# A nanobody against a Kribbella recombinase family protein

The starting design is a nanobody that lays its framework face and CDR3 along a helix of the target, a Kribbella recombinase family protein or possibly one domain of it. Structures and binding effects here are presumably sensible estimates from a prediction model, and none is a measurement.

Target sequence: MTGKAPAVAYVNANLLITESEVTRVRESMARFADEWGYDLDRVHVEDRTSGRSAFNAMVTQLTAEDITTVLVPSLHHFAGIGHPVEVKNHLQLLTAGRVIPTGTT

Starting nanobody: QVQLQESGGGLVQAGGSLRLSCAASGRSGILAAPGWFRQAPGKEREFVAAINLSRNSTNYADSVKGRFTISRDNAKNTVYLQMNSLKPEDTAVYYCAAVLFESETYYDVYWGQGTQVTVSS

In silico complex, binder last:
Amino acid sequence: MTGKAPAVAYVNANLLITESEVTRVRESMARFADEWGYDLDRVHVEDRTSGRSAFNAMVTQLTAEDITTVLVPSLHHFAGIGHPVEVKNHLQLLTAGRVIPTGTT
Amino acid sequence: QVQLQESGGGLVQAGGSLRLSCAASGRSGILAAPGWFRQAPGKEREFVAAINLSRNSTNYADSVKGRFTISRDNAKNTVYLQMNSLKPEDTAVYYCAAVLFESETYYDVYWGQGTQVTVSS
Repeated sequence: MTGKAPAVAYVNANLLITESEVTRVRESMARFADEWGYDLDRVHVEDRTSGRSAFNAMVTQLTAEDITTVLVPSLHHFAGIGHPVEVKNHLQLLTAGRVIPTGTT
Repeated sequence: QVQLQESGGGLVQAGGSLRLSCAASGRSGILAAPGWFRQAPGKEREFVAAINLSRNSTNYADSVKGRFTISRDNAKNTVYLQMNSLKPEDTAVYYCAAVLFESETYYDVYWGQGTQVTVSS
């Protein structure tokens, strides 16, 4: 009887060529969240100048708000942080939750 | 530095049980966000189970839910994985892992050396 489970998302915009691609990815992730019952609170977007500050902000939000679900277009978006599968494993350990690829670029 | 040591692996027949232990020692002695992962030959390391220490809640991979139970003993700084109803597909090296925060925004993940679990039919 609870509402939608809270989630956050991570997008590495450096993998995307245009602003329209970023918009499409964000919309696809929102649609995924609606379809699968997640309350998508925030999309953290890493860009050319942010290094990993968006990722770090996401980690802070996950722990501060006790959020256990991270949506990502594909694990490839973690490549700027580290090896994608290792980053997934670290986040799942940290949250005792899940990293879910939504199936977009 | 934190050091993690797994024990309790071995050979067991399908349907059997094993209990893995992960003992932590070193700088803090306290496991922060402990969990278990496993790696079968030719596959990537996969999540098995973890404890959220602040909420005392647990999460499990779908493939082990209902059969495996993660638990901890804070007095001994030890984490356990009780594995019941074992199947041949559970055969893997099992790794203990834990997150240790160095600051509010910086953390490290520590891994054990692994313990082999082999389930025969």

Numbering is sequential along each chain, not an antibody scheme. Binder Phe37, Phe47, Val99 and Phe101 cover target Asn89, Gln92, Leu93 and Leu94. In CDR2, binder Asn52 and Arg55 engage target Asp66, while binder Asn59 hydrogen-bonds to the backbone of target Ala96 and Gly97. Each variant is compared with the template, meaning the best design so far.

## Around target Leu93 and Asp66

Gly35→Gln + Val109→Ser scores far below the template. Binder Gly35 only grazes target Leu93, and Val109 rests against target His90. The variant has no reliable placement, perhaps because it brings polar groups to a largely hydrophobic surface.

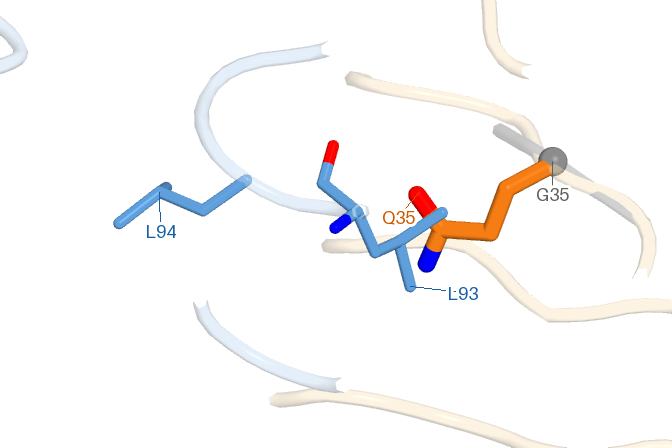
Gly35→Gln overlaid on the template's pose near target Leu93 and Leu94, with the old side chain gray, the new one orange and target residues blue. Dashes in these pictures mark polar contacts in a single prediction; the description keeps to bonds found in a majority of the models.

Asn52→Leu + Ala97→Gly + Ala98→Ile + Val109→Ile is strongly disfavored by the calculation. Leucine cannot reproduce Asn52's hydrogen bond to target Asp66, and the other edits reshape the surface facing target Leu93 and His90. No convincing complex emerges, and the four effects cannot be separated.

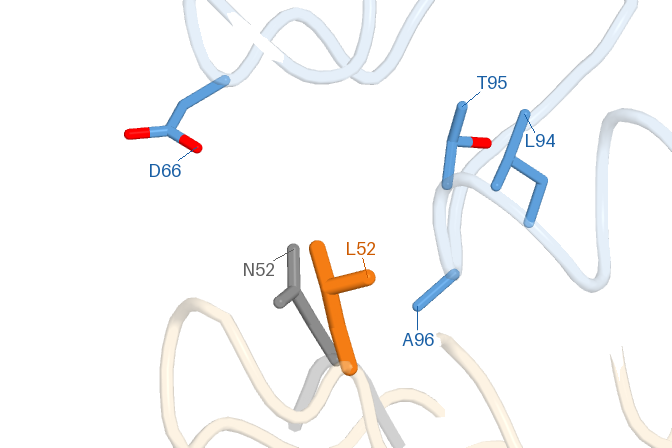
Asn52→Leu beside target Asp66, Thr95 and Ala96.

For Arg55→Lys + Ala97→Val, the predicted effect is strongly negative. Lysine keeps the charge that pairs with target Asp66 but lacks arginine's broad hydrogen-bonding head, and valine adds bulk beside target Leu93. Either could explain why the binding mode becomes uncertain.

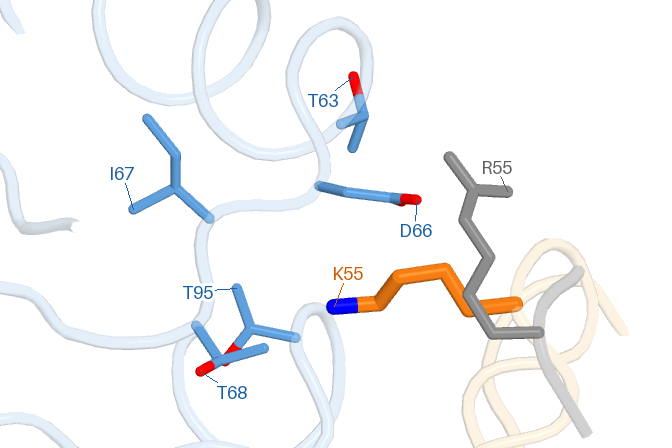
Arg55→Lys near target Thr63, Asp66 and Thr68.

Gly35→Phe alone is predicted to impair binding severely. A faint contact with target Leu93 might look like a gap worth filling, yet with the ring present the nanobody finds no dependable position. Together with the glutamine variant, this suggests little room here.

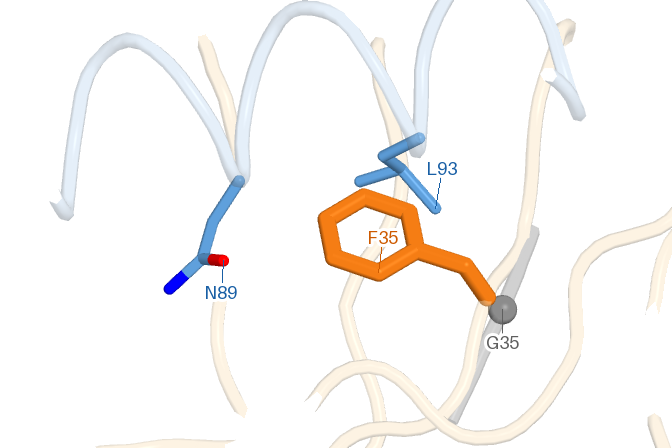
Gly35→Phe superimposed on the template's pose near target Asn89 and Leu93.

## CDR2 and the target loops

Asn52→Trp + Arg55→Asn falls far below the template. It replaces both a hydrogen bond donor and a salt bridge partner of target Asp66, which plausibly accounts for the lack of a credible pose.

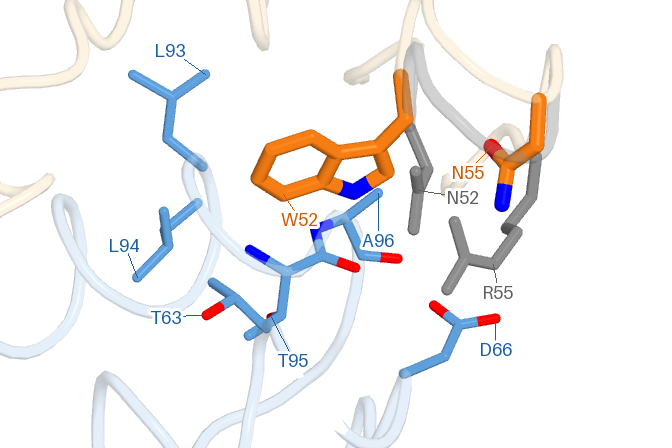
Asn52→Trp + Arg55→Asn overlaid on the template's pose around target Asp66 and Thr95.

Ala32→Trp + Ser57→Phe is strongly favored by the calculation and becomes the template. Neither original residue holds a steady target contact, nor does Trp32, but Phe57 now lies across target Asp66 and Thr68. Binder Ala50 gains target Leu93, Asn52 gains target Thr95, and binder Asn56 hydrogen-bonds to Asp66. In exchange, binder Glu44 leaves target Val85, Arg55 stops pressing against Asp66, and Asn59 loses its bond to the Ala96 backbone. The ring covering the loop is the likelier cause, though neither edit is tested alone.

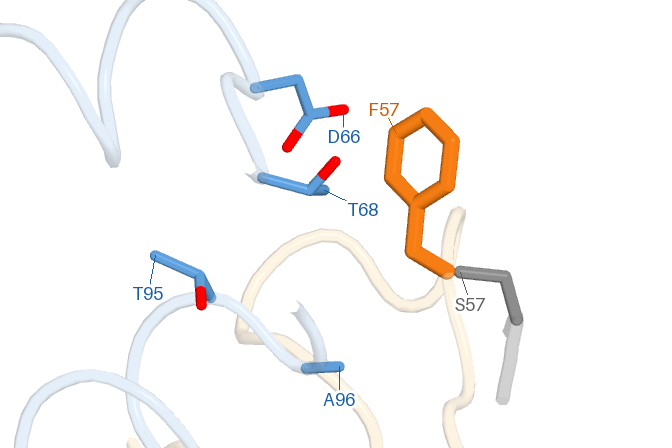
Ser57→Phe with target Asp66, Thr68, Thr95 and Ala96.

Asn52→His + Ser54→Tyr + Phe57→Leu + Thr105→Ser has a large negative predicted effect. In the template, the first three positions all touch target Asp66, with Asn52 and Ser54 donating hydrogen bonds, while Thr105 meets target Asn56. Rebuilding so much around one aspartate may be why the docking becomes unreliable.

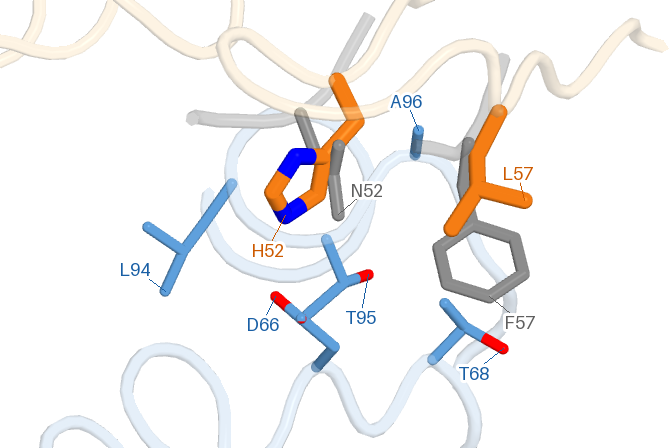
Asn52→His and Phe57→Leu near target Asp66, Thr68 and Thr95.

Gly35→Asp + Ala50→Leu + Asn52→Arg + Tyr107→Phe scores far lower than the template, with no trustworthy pose. Arginine could complement target Asp66, and phenylalanine keeps a ring for target Val59. However, Asp35 puts a charge near target Leu93, and Leu50 enlarges a residue already touching target Leu93 and Ala96, so crowding is a reasonable suspicion.

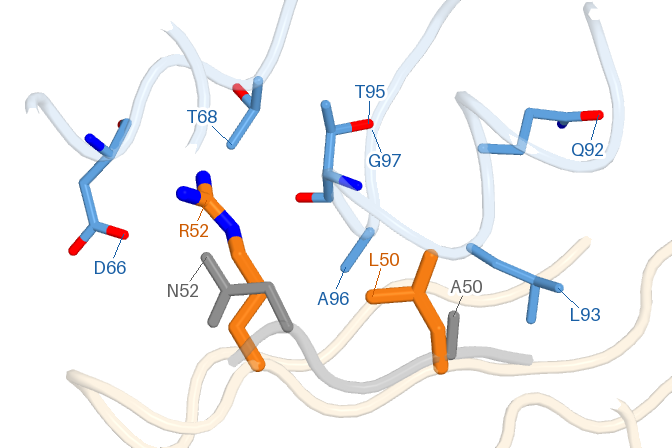
Asn52→Arg and Ala50→Leu laid onto the template's pose near target Asp66, Leu93 and Ala96.

Asn59→Thr by itself is heavily disfavored. Binder Asn59 sits against target Ala96 and hydrogen-bonds to the Gly97 backbone. Threonine is shorter and branched but can still hydrogen-bond, so these contacts do not fully explain why the placement turns doubtful.

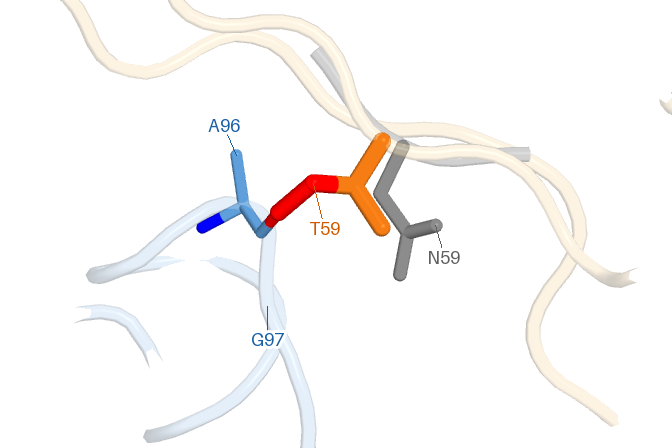
Asn59→Thr beside target Ala96 and Gly97.

Ser54→Leu + Phe57→Asn + Asn59→Leu + Tyr107→Arg is predicted to weaken binding greatly. Leu54 and Arg107 let go of target Asp66 and Val59, respectively. Asn57 trades the ring's contacts for backbone hydrogen bonds at target Thr95 and Ala96, and Leu59 touches target Ala96 and Gly97 without a hydrogen bond. Binder Arg55 gains a salt bridge to Asp66 and Phe101 reaches target Val59, but Asn52 loses Asp66 and Thr95, and Phe47 leaves target Gln92. The gains apparently cannot cover the losses.

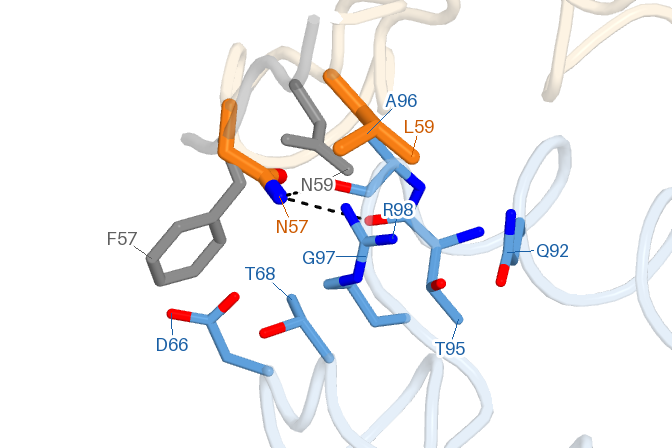
Asn59→Leu and Phe57→Asn among target Asp66, Thr68, Thr95, Ala96 and Gly97.

With Asn52→Lys + Thr58→Met + Asn59→Glu + Tyr107→Asp, the predicted effect is sharply negative and the pose unresolved. Lysine could pair with target Asp66, and Thr58 only brushes target Ala96. The acids look more suspect: Glu59 replaces a hydrogen-bonding amide at the target's Gly97 backbone, and Asp107 replaces the ring against target Val59.

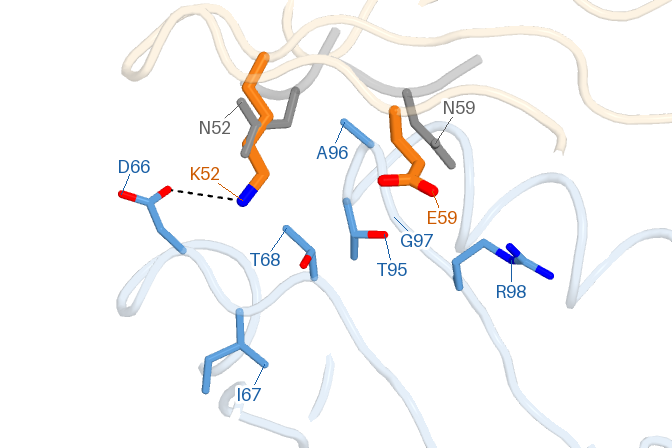
Asn52→Lys and Asn59→Glu near target Asp66, Ala96, Gly97 and Arg98.

## CDR3 and the framework along the helices

Ala97→Pro scores below the template. Binder Ala97 nestles against target Leu93, whereas proline hardly reaches it and the nanobody shifts. Phe101 picks up target Val59, but Phe37 loses target Asn89, Phe47 loses target Gln92, and Asn59 loses its bond to target Gly97. Proline probably distorts the strand leading into CDR3.

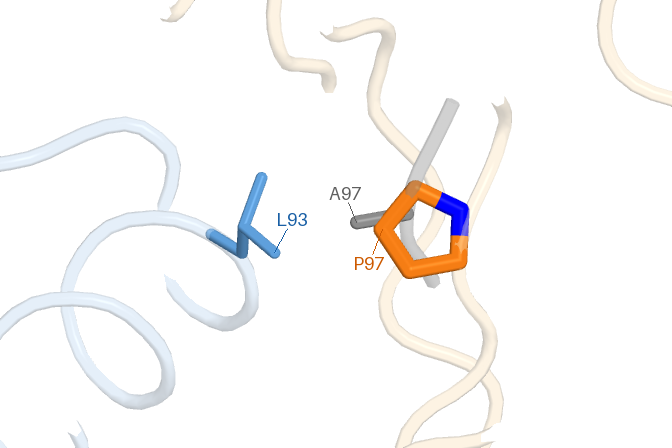
Ala97→Pro next to target Leu93.

Phe101→Leu + Thr105→Ile is disfavored by the calculation. Leu101 keeps target Thr63 but drops Leu94, while Ile105 hydrogen-bonds through its backbone to target Asn56, which threonine simply leaned on. Binder Tyr107 gains target Phe55, but binder Phe37, Phe47 and Ala97 lose target Asn89, Gln92 and Leu93, respectively. As with Pro97, a looser hold on this helix may be the cost.

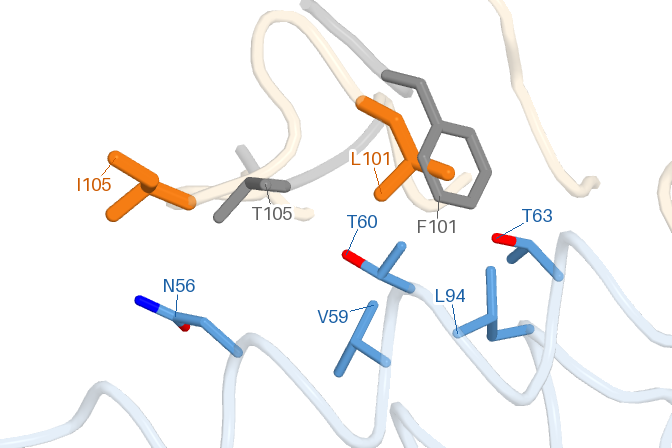
Phe101→Leu + Thr105→Ile near target Asn56, Val59, Thr63 and Leu94.

## The three CDRs around the end of the helix

Ala33→Ser + Pro34→Met + Asn52→Arg + Asn59→Thr is predicted to improve binding and is carried forward. Ser33 swaps alanine's contact with target Leu94 for a hydrogen bond to the Leu93 backbone. Met34, like proline, only skims Leu93. Binder Trp32 now settles against target Thr63 and Leu94 and bonds to the Leu94 backbone. Arg52 turns a hydrogen bond with target Asp66 into a salt bridge and lies along target Thr95 and Ala96, while binder Ser54 and Asn56 give up their bonds to Asp66. Thr59 rests on target Ala96 and Gly97.

Arg52 and Thr59 both appear in earlier disfavored variants, so their neighbors seem to matter. Removing Pro34 may let CDR1 settle, but no edit can take the credit alone.

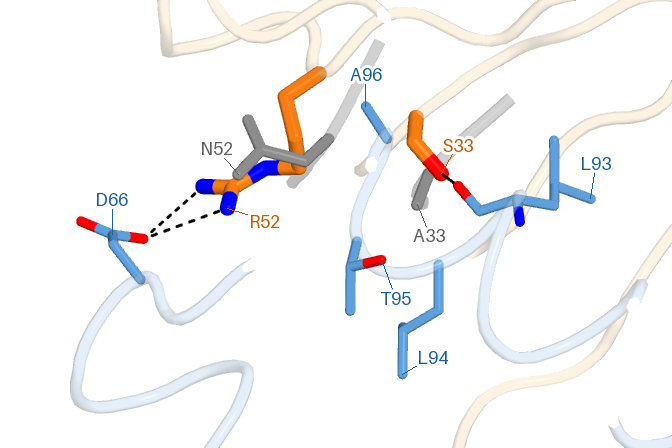
Asn52→Arg and Ala33→Ser with target Asp66, Leu93, Leu94, Thr95 and Ala96.

Arg52→Tyr scores far below the new template. Tyrosine touches target Leu93 through Ala96 and hydrogen-bonds to the backbone of Gln92, Leu93 and Ala96, and Phe57 gains target Ala96. But the salt bridge to target Asp66 disappears, Arg55 stops lying against that aspartate, and binder Ala50 loses Leu93 and Ala96. The ring appears to displace its neighbor while sacrificing a useful charge pair.

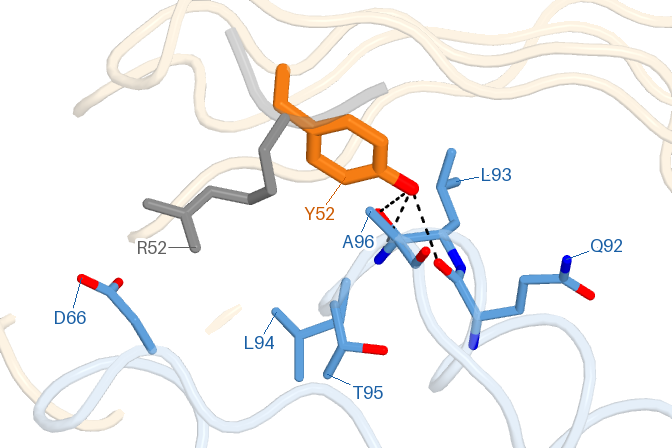
Arg52→Tyr between target Asp66 and the stretch from Gln92 to Ala96.

Glu104→Pro has a positive predicted effect and is kept. Neither residue holds a steady target contact, and binder Phe101 actually loses target Leu94, so the contacts do not explain the gain. Proline might stiffen CDR3 in a useful shape.

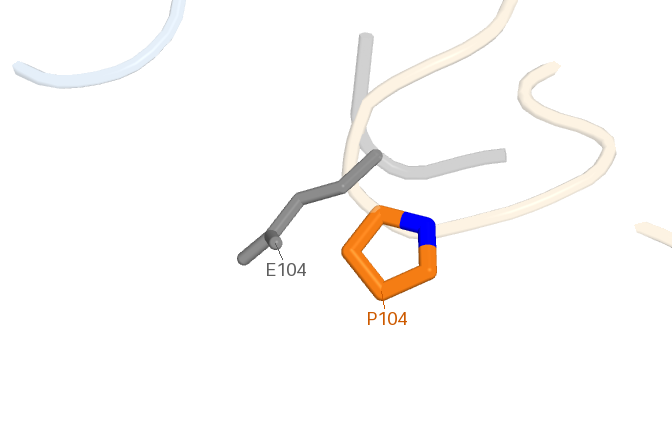
Glu104→Pro, with no target residue near enough to be drawn.

## What the target wants from a binder

The best design overall carries Ala32→Trp + Ala33→Ser + Pro34→Met + Asn52→Arg + Ser57→Phe + Asn59→Thr + Glu104→Pro. It scores far above the start, with a confidently predicted interface.

Final nanobody: QVQLQESGGGLVQAGGSLRLSCAASGRSGILWSMGWFRQAPGKEREFVAAIRLSRNFTTYADSVKGRFTISRDNAKNTVYLQMNSLKPEDTAVYYCAAVLFESPTYYDVYWGQGTQVTVSS

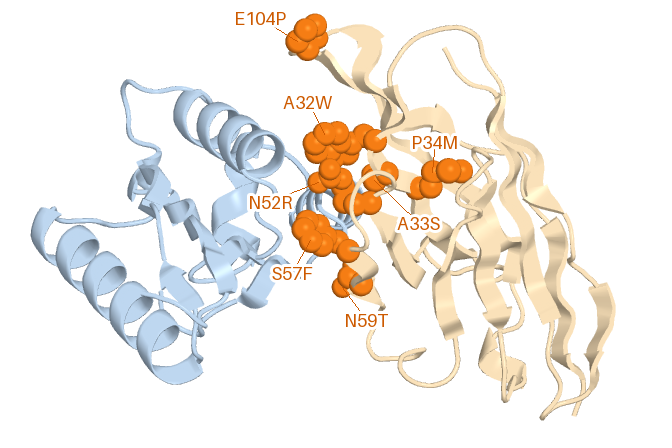
The final complex, with the target pale blue, the binder pale orange and side chains that differ from the start as orange spheres.

The predictions favor a close hydrophobic fit around target Leu93 and Leu94. Binder Trp32, Phe37, Val99, Tyr107 and Val109 supply it, with small residues at binder positions 35, 50 and 97. Phe47 covers target Gln92, Phe101 covers target Thr63, and Tyr107 also touches target Val59 and hydrogen-bonds to His90.

At target Asp66, the favored arrangement is positive charge from Arg52 and Arg55, with the Phe57 ring extending to target Thr68. The target backbone at Leu93, Leu94 and Gly97 takes hydrogen bonds from binder Ser33, Trp32 and Thr59, respectively, although Thr59 is tolerated only alongside other edits. Binder Lys65 remains close to target Arg98, an untested like-charge pairing.

The predictions argue against bulk at binder position 35, proline at 97, and trading the charge at 52 for an aromatic ring. Edits that pull the framework phenylalanines off the helix are also disfavored, even when they add contacts elsewhere.